The target is a winged helix-turn-helix transcriptional regulator from Bosea: MKTEDMLIGALLRVPAQAIQRRLIKELNAAGFDELRLPHMAVLQFPGPDKVRPGTLAERAGVSKQAINQLLRSLEGFGYIVRSDVQGEGGARLIHFTERGHAAFSKMVDVLRDIEREWSTELGPERFAQLKALLFLVWDSPLAR

The starting binder is a nanobody: EVQLVESGGGLVQAGGSLRLSCVASGITLGGFPIAWYRQPPGNERDWVATIWRRSTDYADSVKGRFTVSRDNAKNTLYLQMNSLEPEDTATYYCWDQLNRIWGQGTLVTVSS

This is the structural model for those sequences.
Amino acid sequence: MKTEDMLIGALLRVPAQAIQRRLIKELNAAGFDELRLPHMAVLQFPGPDKVRPGTLAERAGVSKQAINQLLRSLEGFGYIVRSDVQGEGGARLIHFTERGHAAFSKMVDVLRDIEREWSTELGPERFAQLKALLFLVWDSPLAR
Amino acid sequence: EVQLVESGGGLVQAGGSLRLSCVASGITLGGFPIAWYRQPPGNERDWVATIWRRSTDYADSVKGRFTVSRDNAKNTLYLQMNSLEPEDTATYYCWDQLNRIWGQGTLVTVSS
Repeated sequence: MKTEDMLIGALLRVPAQAIQRRLIKELNAAGFDELRLPHMAVLQFPGPDKVRPGTLAERAGVSKQAINQLLRSLEGFGYIVRSDVQGEGGARLIHFTERGHAAFSKMVDVLRDIEREWSTELGPERFAQLKALLFLVWDSPLAR
Repeated sequence: EVQLVESGGGLVQAGGSLRLSCVASGITLGGFPIAWYRQPPGNERDWVATIWRRSTDYADSVKGRFTVSRDNAKNTLYLQMNSLEPEDTATYYCWDQLNRIWGQGTLVTVSS
């Protein structure tokens, strides 16, 4: 075992990428055939419902233009719509359609399945410890 | 069992301020988006604000007047409401997006 030979960034990225690939696979299998890996920038938990495009870009670490292209794609496939609310700044809230809610609900179910699989593989106590350590970092200065 | 309990509502004059609290039990706040909604008398529930991590979003009608915040040590979500208007009169609810659970609500009445 060569944990000391691995940097934390790779240890986090590889499992995270595997989760995203599994999510797309399972979503496509459930009848959401239009979804592709780039859409996860918008759809990743907690999702785009009642969120402005600028906030989504910030969460995903990408440009506002990149997020807007993905939003147009998802809108075209019938997963989201934009609010008709007129306001200062011009940005409109994103809302899920019924299809969008269904896809997101399926995604959350798959995430729960993944957590059960990890708990089984690592043991419940170790999995709980892993989540607890990640949670300490998640909303801390280390995650700026 | 996940529960959300709102408090801090009451009668306040227009221009006044009020701070609402939403205490969670059965789940730790912070790992999922949590929102405030409000239901004016005889109307549908309207979205007010959402917080997730350090990201916040507000409905245009409350932007600049309301501030949502979270205290992880107390497992509590707050809504600071300033410059209240009679149109802000409503029952205010917490919404947990992950578990799809509403709180029971706290009534805010803004008198002119």

The starting site centres on the target's Phe45 and Pro46, with Lys50 and Arg52 further along that loop, Thr55 and Arg59 on a helix, and Trp138 and Asp139 near the C-terminus. Residues are numbered sequentially along each chain, without an antibody numbering scheme. All structures and binding outcomes here are computed, and none is measured. Each mutant is made from the current lead, initially the starting binder, and compared with it.

Problem: The binder's Pro33 (CDR1) rests on target Phe45 and Pro46, and its Trp52 (CDR2) on target Pro46, Arg59 and Trp138. Is P33D/W52F predicted to favour binding or disfavour it?

Solution: It disfavours it in the model, and no reliable pose emerges. Adding charge and shrinking a ring may both disturb packing around target Pro46, but their effects cannot be separated here.

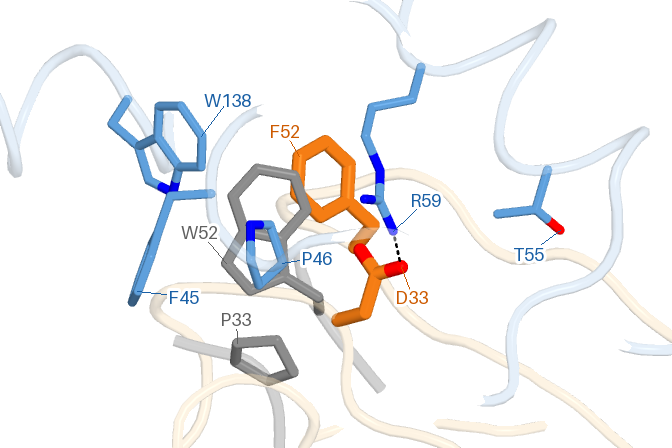
P33D/W52F near target Phe45, Pro46, Arg59 and Trp138, with old side chains gray, new ones orange and target residues blue. Only one of the repeated predictions is pictured each time, with dashes for its possible hydrogen bonds; only those that persist from model to model count as bonds in the text.

Problem: The binder's Asp57 (CDR2) forms a salt bridge with target Arg52 and a hydrogen bond to target Thr55. What net effect on binding is expected from D57Y?

Solution: A large predicted loss, with the binder's placement left uncertain. A bulky ring probably fits poorly into this polar spot.

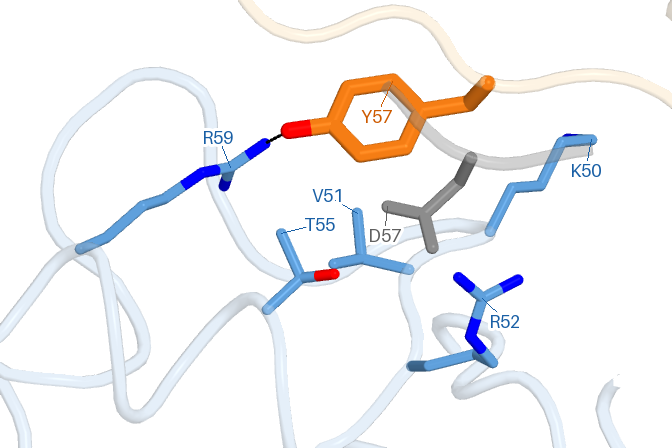
D57Y beside target Arg52 and Thr55.

Problem: The binder's Arg100 (CDR3) only grazes target His101 and Ser105. Is the R100Y mutant modelled as a tighter or a looser binder?

Solution: Looser, by prediction, and without a dependable pose. Arginine's faint contacts do not explain why.

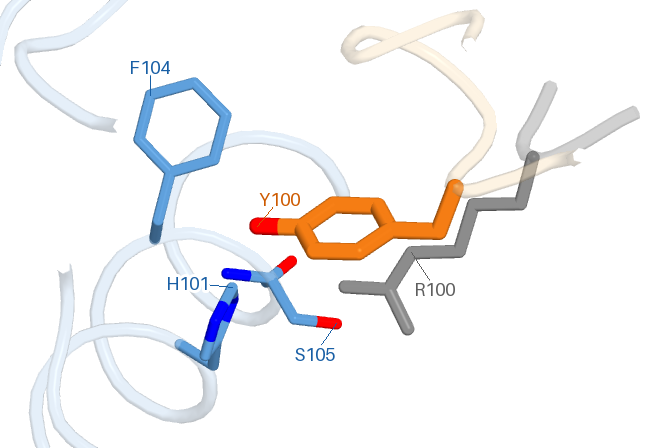
R100Y near target His101, Phe104 and Ser105.

Problem: The binder's Thr56 (CDR2) has no lasting contact with the target. Does T56V favour or disfavour computed binding?

Solution: Neither, it seems. Valine, similar in shape, also stays clear of the target. Elsewhere, binder Leu98 gains a backbone hydrogen bond to target Arg112, while binder Arg53 and Arg54 lose polar links to target Trp138 and Asp139. The lead is unchanged.

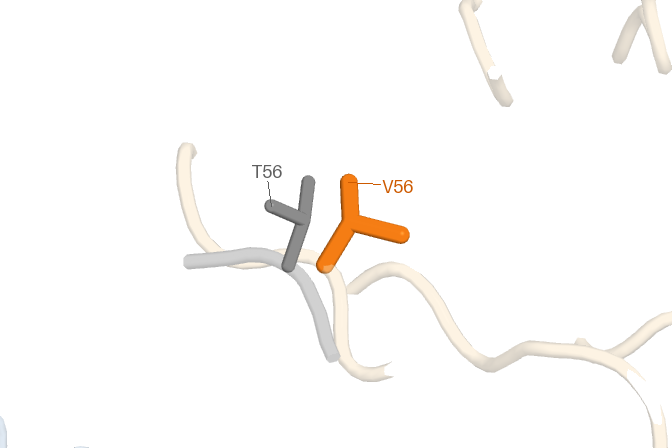
T56V, with no target residue near enough to draw.

Problem: In CDR2, the binder's Arg53 lies against target Trp138 and hydrogen-bonds to the backbone of Trp138 and Ala143, while its Asp57 holds target Arg52 and Thr55. What is the predicted net effect of R53Y/D57Q?

Solution: Essentially none, so the lead stays. Tyr53 lies against target Trp138 and Asp139, and Gln57 touches target Val51 and hydrogen-bonds to Arg52. These contacts may make up for those lost, suggesting that position 57 can manage without charge if it stays slim and polar.

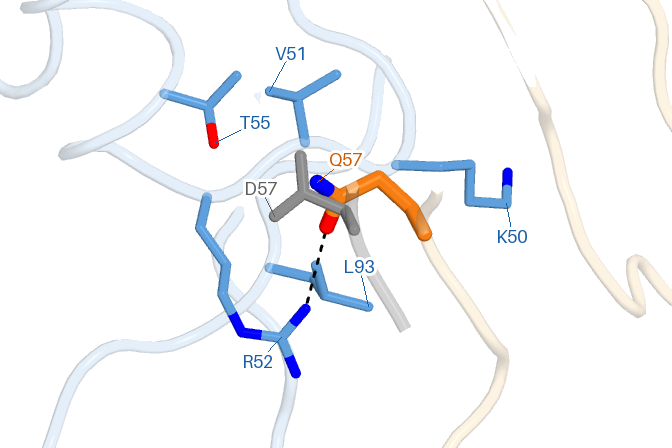
The D57Q edit beside target Val51, Arg52 and Thr55.

Problem: The binder's Trp52 sits among target Pro46, Arg59 and Trp138. Should W52R give tighter or looser predicted binding?

Solution: Much looser in the model, which settles on no convincing pose. The edit removes a broad aromatic face and probably brings positive charge close to target Arg59.

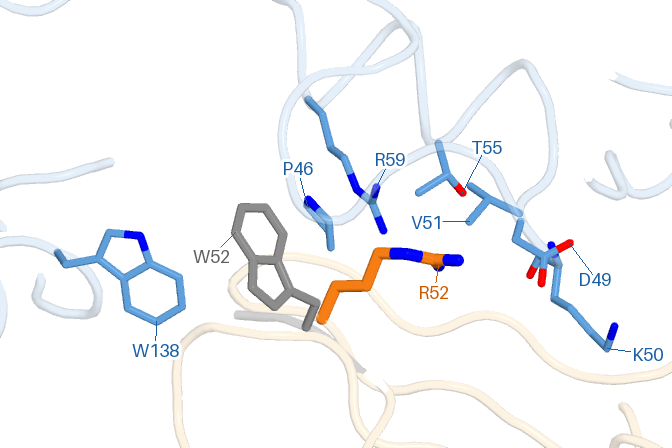
W52R overlaid on the lead's pose, near target Pro46, Arg59 and Trp138.

Problem: The binder's Pro33 touches target Phe45 and Pro46, and its Gln97 (CDR3) hydrogen-bonds to the Pro46 backbone. Is P33E/Q97K expected to favour binding or disfavour it?

Solution: It favours predicted binding and becomes the current lead. Glu33 keeps contact with target Pro46 and forms a salt bridge with target Arg59. Lys97 hydrogen-bonds to the target backbone at Pro46, Gly47 and Asp49. An ammonium group suits backbone carbonyls, and Glu33 may offset its closeness to Arg59, though neither edit can take sole credit. The pose shifts: binder Gly30 gains a backbone hydrogen bond to target Trp138, while binder Phe32 leaves target Phe45 and the framework loses contact with target Lys50.

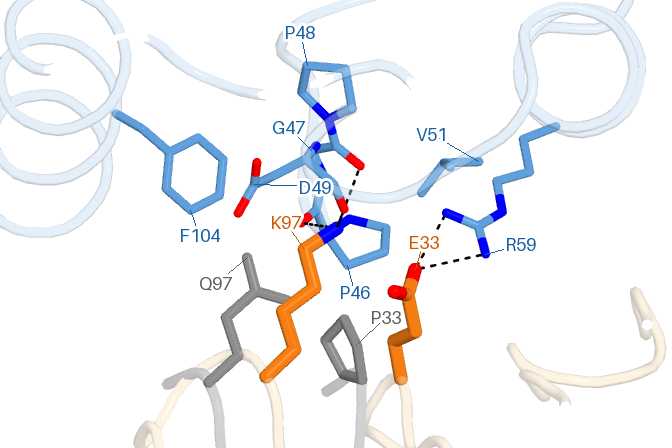
P33E/Q97K beside target Pro46, Gly47, Asp49 and Arg59.

Problem: The binder's Arg53 still meets target Trp138 and the Ala143 backbone. What net change in computed binding follows from R53Q?

Solution: None to speak of, and the lead stands. Glutamine keeps the packing and hydrogen bond with target Trp138, although the Ala143 bond and binder Gly30's bond disappear. Positive charge appears dispensable here.

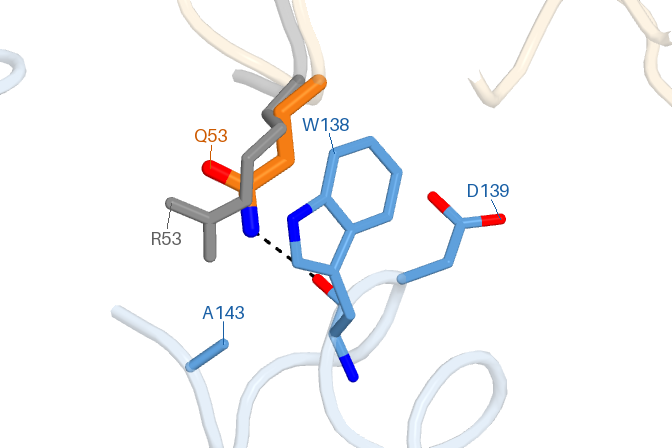
R53Q near target Trp138, Asp139 and Ala143.

Problem: The binder's Ser55 (CDR2) just brushes target Thr55 and Glu58. Is S55G predicted to bind more tightly or more loosely?

Solution: Far more loosely, the model says, and its pose is unreliable. Such light contacts do not explain this; glycine may make the loop too flexible.

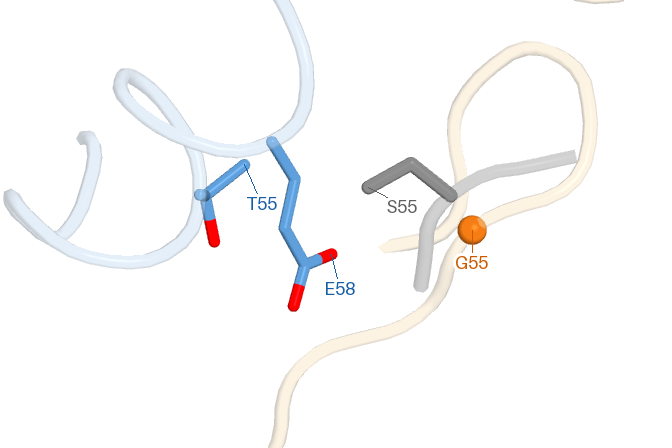
S55G near target Thr55 and Glu58.

Problem: The binder's Gly31 (CDR1) makes only glancing contact with target Phe45, Phe135 and Trp138. Does G31Y favour or disfavour modelled binding?

Solution: It strongly favours it in the prediction and becomes the current lead. Tyrosine nestles against those same aromatic residues, probably covering a hydrophobic patch that glycine leaves exposed.

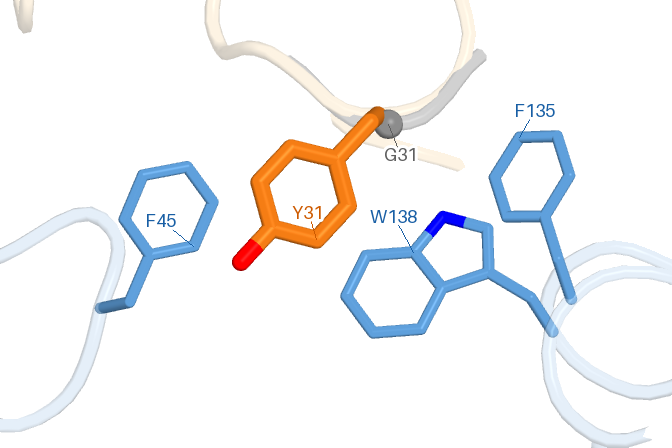
G31Y beside target Phe45, Phe135 and Trp138.

Problem: The binder's Arg54 (CDR2) now hydrogen-bonds to the target's Ala143 backbone, close to the like-charged target Arg144. What net effect is predicted for R54G?

Solution: A net loss in computed binding. Glycine only skims target Asp139. Losing the whole side chain, perhaps loosening the loop, seems to outweigh any relief from repulsion.

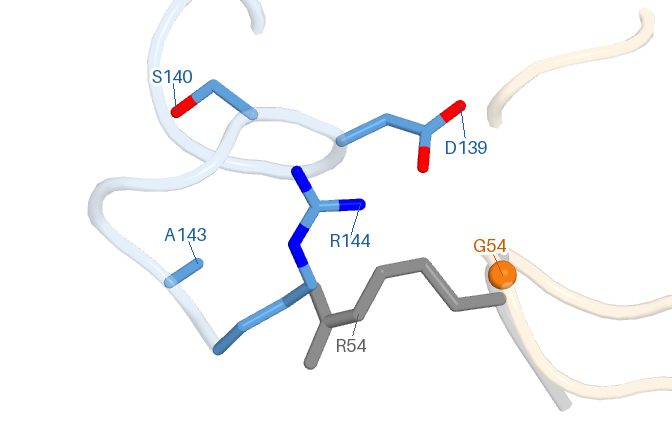
R54G near target Asp139, Ala143 and Arg144.

Problem: The binder's Gly30 (CDR1) hydrogen-bonds through its backbone to target Trp138, and its Arg53 engages target Trp138 and Ala143. Is G30S/R53Y expected to bind more tightly or more loosely?

Solution: Much more loosely, by prediction. Tyr53 holds on to target Trp138, but Ser30 lacks glycine's hydrogen bond. Binder Tyr31 also loses target Phe135, binder Trp52 loses Phe45, and binder Arg70 loses its salt bridge to Asp139. Since an earlier mutant tolerates R53Y, suspicion falls on G30S, but that edit is never tested alone.

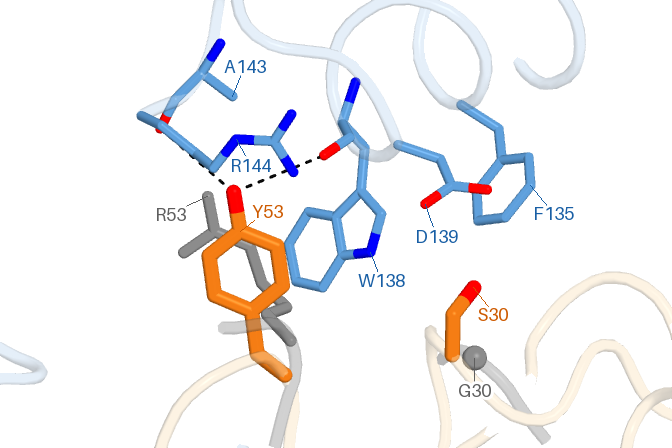
G30S/R53Y near target Phe135, Trp138 and Asp139.

Problem: The binder's Arg54 reaches the target's Ala143 backbone beside Arg144. Would R54Q favour or disfavour predicted binding?

Solution: Neither, apparently, so the lead remains. Glutamine only grazes target Asp139 and Arg144, while binder framework residue Asp46 picks up target Glu88 and Gly89. Set beside R54G, this suggests that having a side chain matters more than its charge or hydrogen bond.

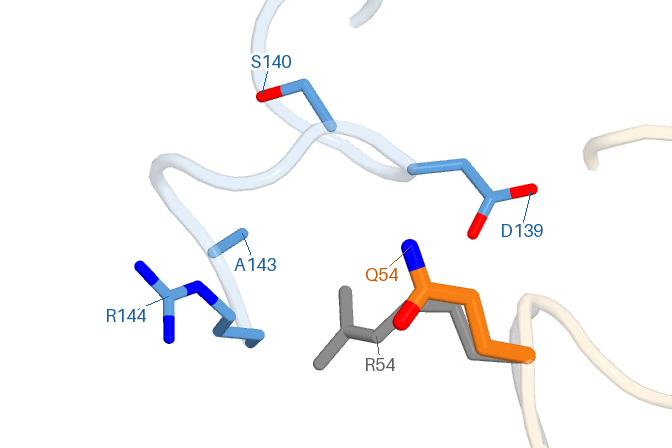
R54Q near target Asp139, Ala143 and Arg144.

Problem: The binder's Lys97 hydrogen-bonds to the target backbone at Pro46, Gly47 and Asp49. What is the modelled net effect of K97V?

Solution: A large loss in predicted binding. Valine touches target Pro46 and Val51, but its side chain cannot donate hydrogen bonds. The pose shifts, and the binder's CDR1 loses contacts with target Phe45, Phe135 and Trp138. Lysine appears to anchor the wider interface.

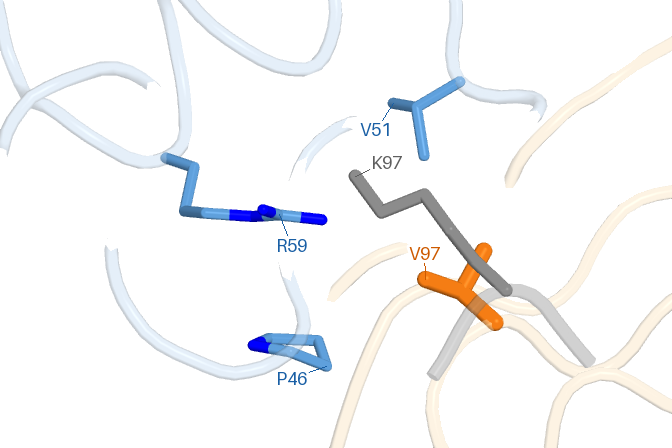
K97V near target Pro46, Val51 and Arg59, with the lead overlaid on the mutant's pose.

Problem: The binder's Trp52 now contacts target Phe45, Pro46, Arg59 and Trp138. Does W52F alone make a tighter or a looser binder in the model?

Solution: A looser one, as computed. Phenylalanine keeps the same neighbours, so the contacts alone do not explain the drop. Its smaller ring probably fills the space less completely.

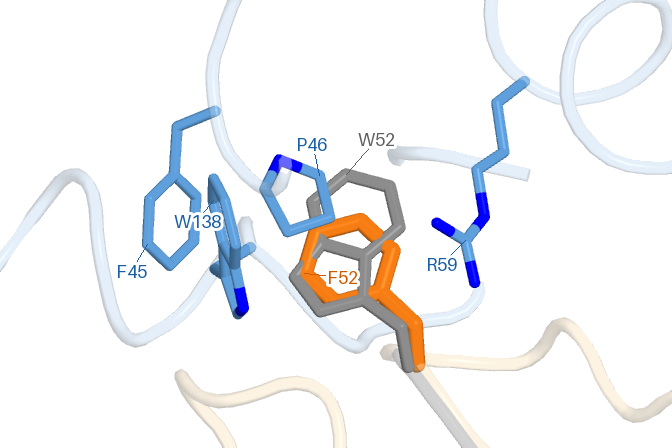
W52F among target Phe45, Pro46, Arg59 and Trp138.

Problem: The binder's Ser55 lightly touches target Thr55, Glu58 and Arg59. Is S55T predicted to favour binding or disfavour it?

Solution: Neither, it seems, and the lead is kept. The new threonine rests against target Glu58. Unlike glycine, it retains a small hydroxyl side chain and may preserve the loop's shape.

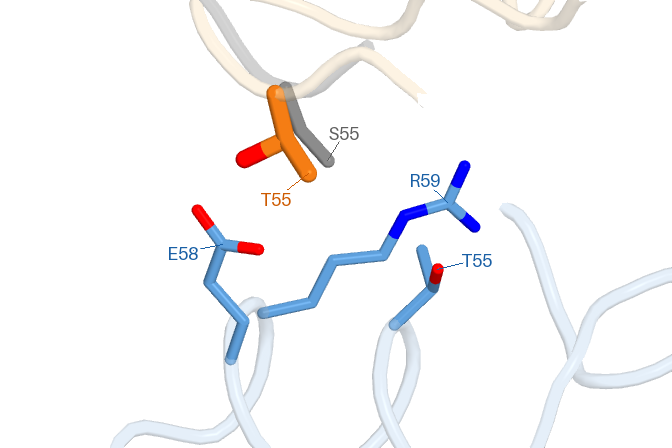
S55T near target Thr55, Glu58 and Arg59.

Problem: The binder's Trp52 lies between target Pro46 and Trp138, and its Lys97 grips the backbone of the target's Pro46 loop. What net effect is expected from W52V/K97H?

Solution: A large predicted loss, with no trustworthy pose. Valine is far smaller than tryptophan, and histidine lacks lysine's reach and dependable charge. Either or both could be responsible.

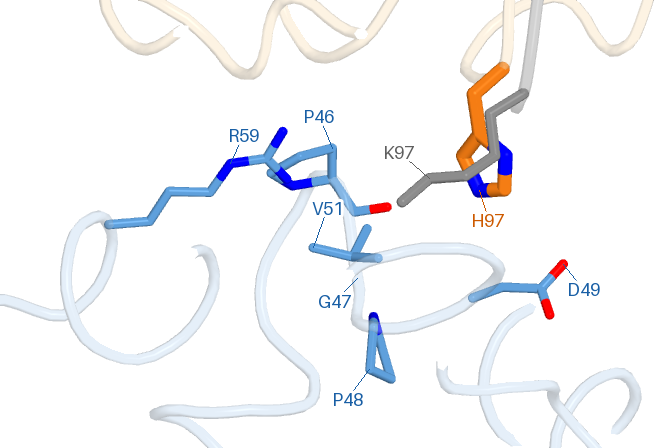
The K97H edit overlaid on the lead's pose, near target Pro46, Gly47 and Asp49.

Problem: The binder's Leu98 (CDR3) leans on target Phe45. Is L98F modelled as a tighter or a looser binder?

Solution: Tighter, by prediction, and it becomes the current lead. Phenylalanine keeps target Phe45 and also reaches Phe104 and Val108, probably filling more of this nonpolar surface. Binder Asp46 also gains contacts with target Glu88 and Gly89.

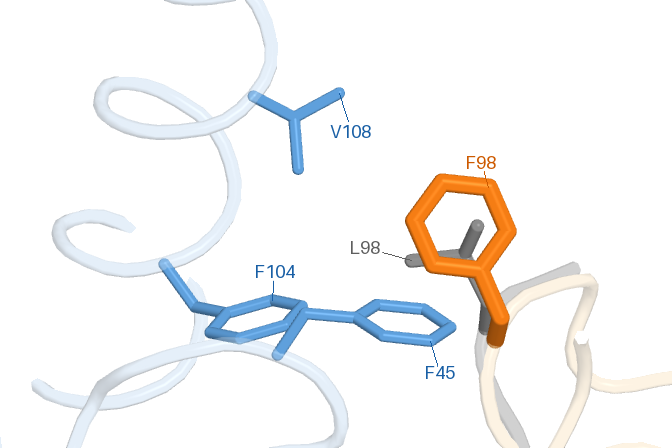
L98F beside target Phe45, Phe104 and Val108.

The best design overall carries G31Y/P33E/Q97K/L98F and is predicted to bind far better than the start, with a confidently modelled interface: EVQLVESGGGLVQAGGSLRLSCVASGITLGYFEIAWYRQPPGNERDWVATIWRRSTDYADSVKGRFTVSRDNAKNTLYLQMNSLEPEDTATYYCWDKFNRIWGQGTLVTVSS

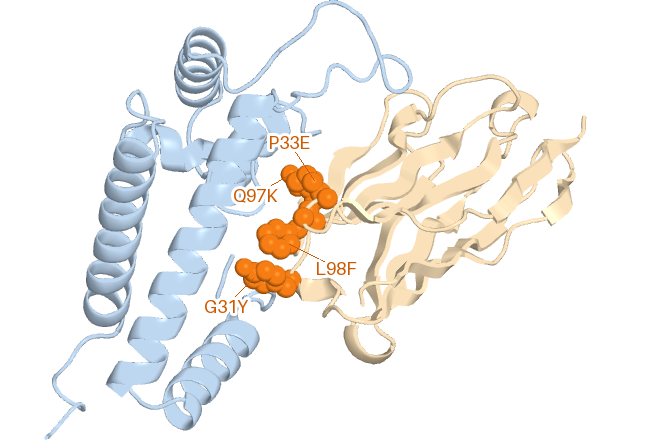
The final complex, with the target pale blue, the binder pale orange and the side chains that differ from the start as orange spheres.

The predictions favour a binder that surrounds target Phe45 with aromatic rings: Tyr31 reaching towards target Phe135 and Trp138, Phe98 towards Phe104 and Val108, and a full-sized Trp52 against Pro46, Arg59 and Trp138. They also favour the binder pairing of Lys97, which donates hydrogen bonds to the target's Pro46 loop, with Glu33, which meets target Arg59.

Around this core, binder position 57 appears to need a slim polar partner for target Arg52, and position 55 a small side chain such as serine or threonine. Binder positions 53 and 54 each accept glutamine, and 56 accepts valine, without predicted gain. The predictions argue against replacing binder Trp52 or Lys97, putting glycine at 54 or 55, and putting tyrosine at 57 or 100. Keeping Gly30 also looks prudent, though that evidence is less direct.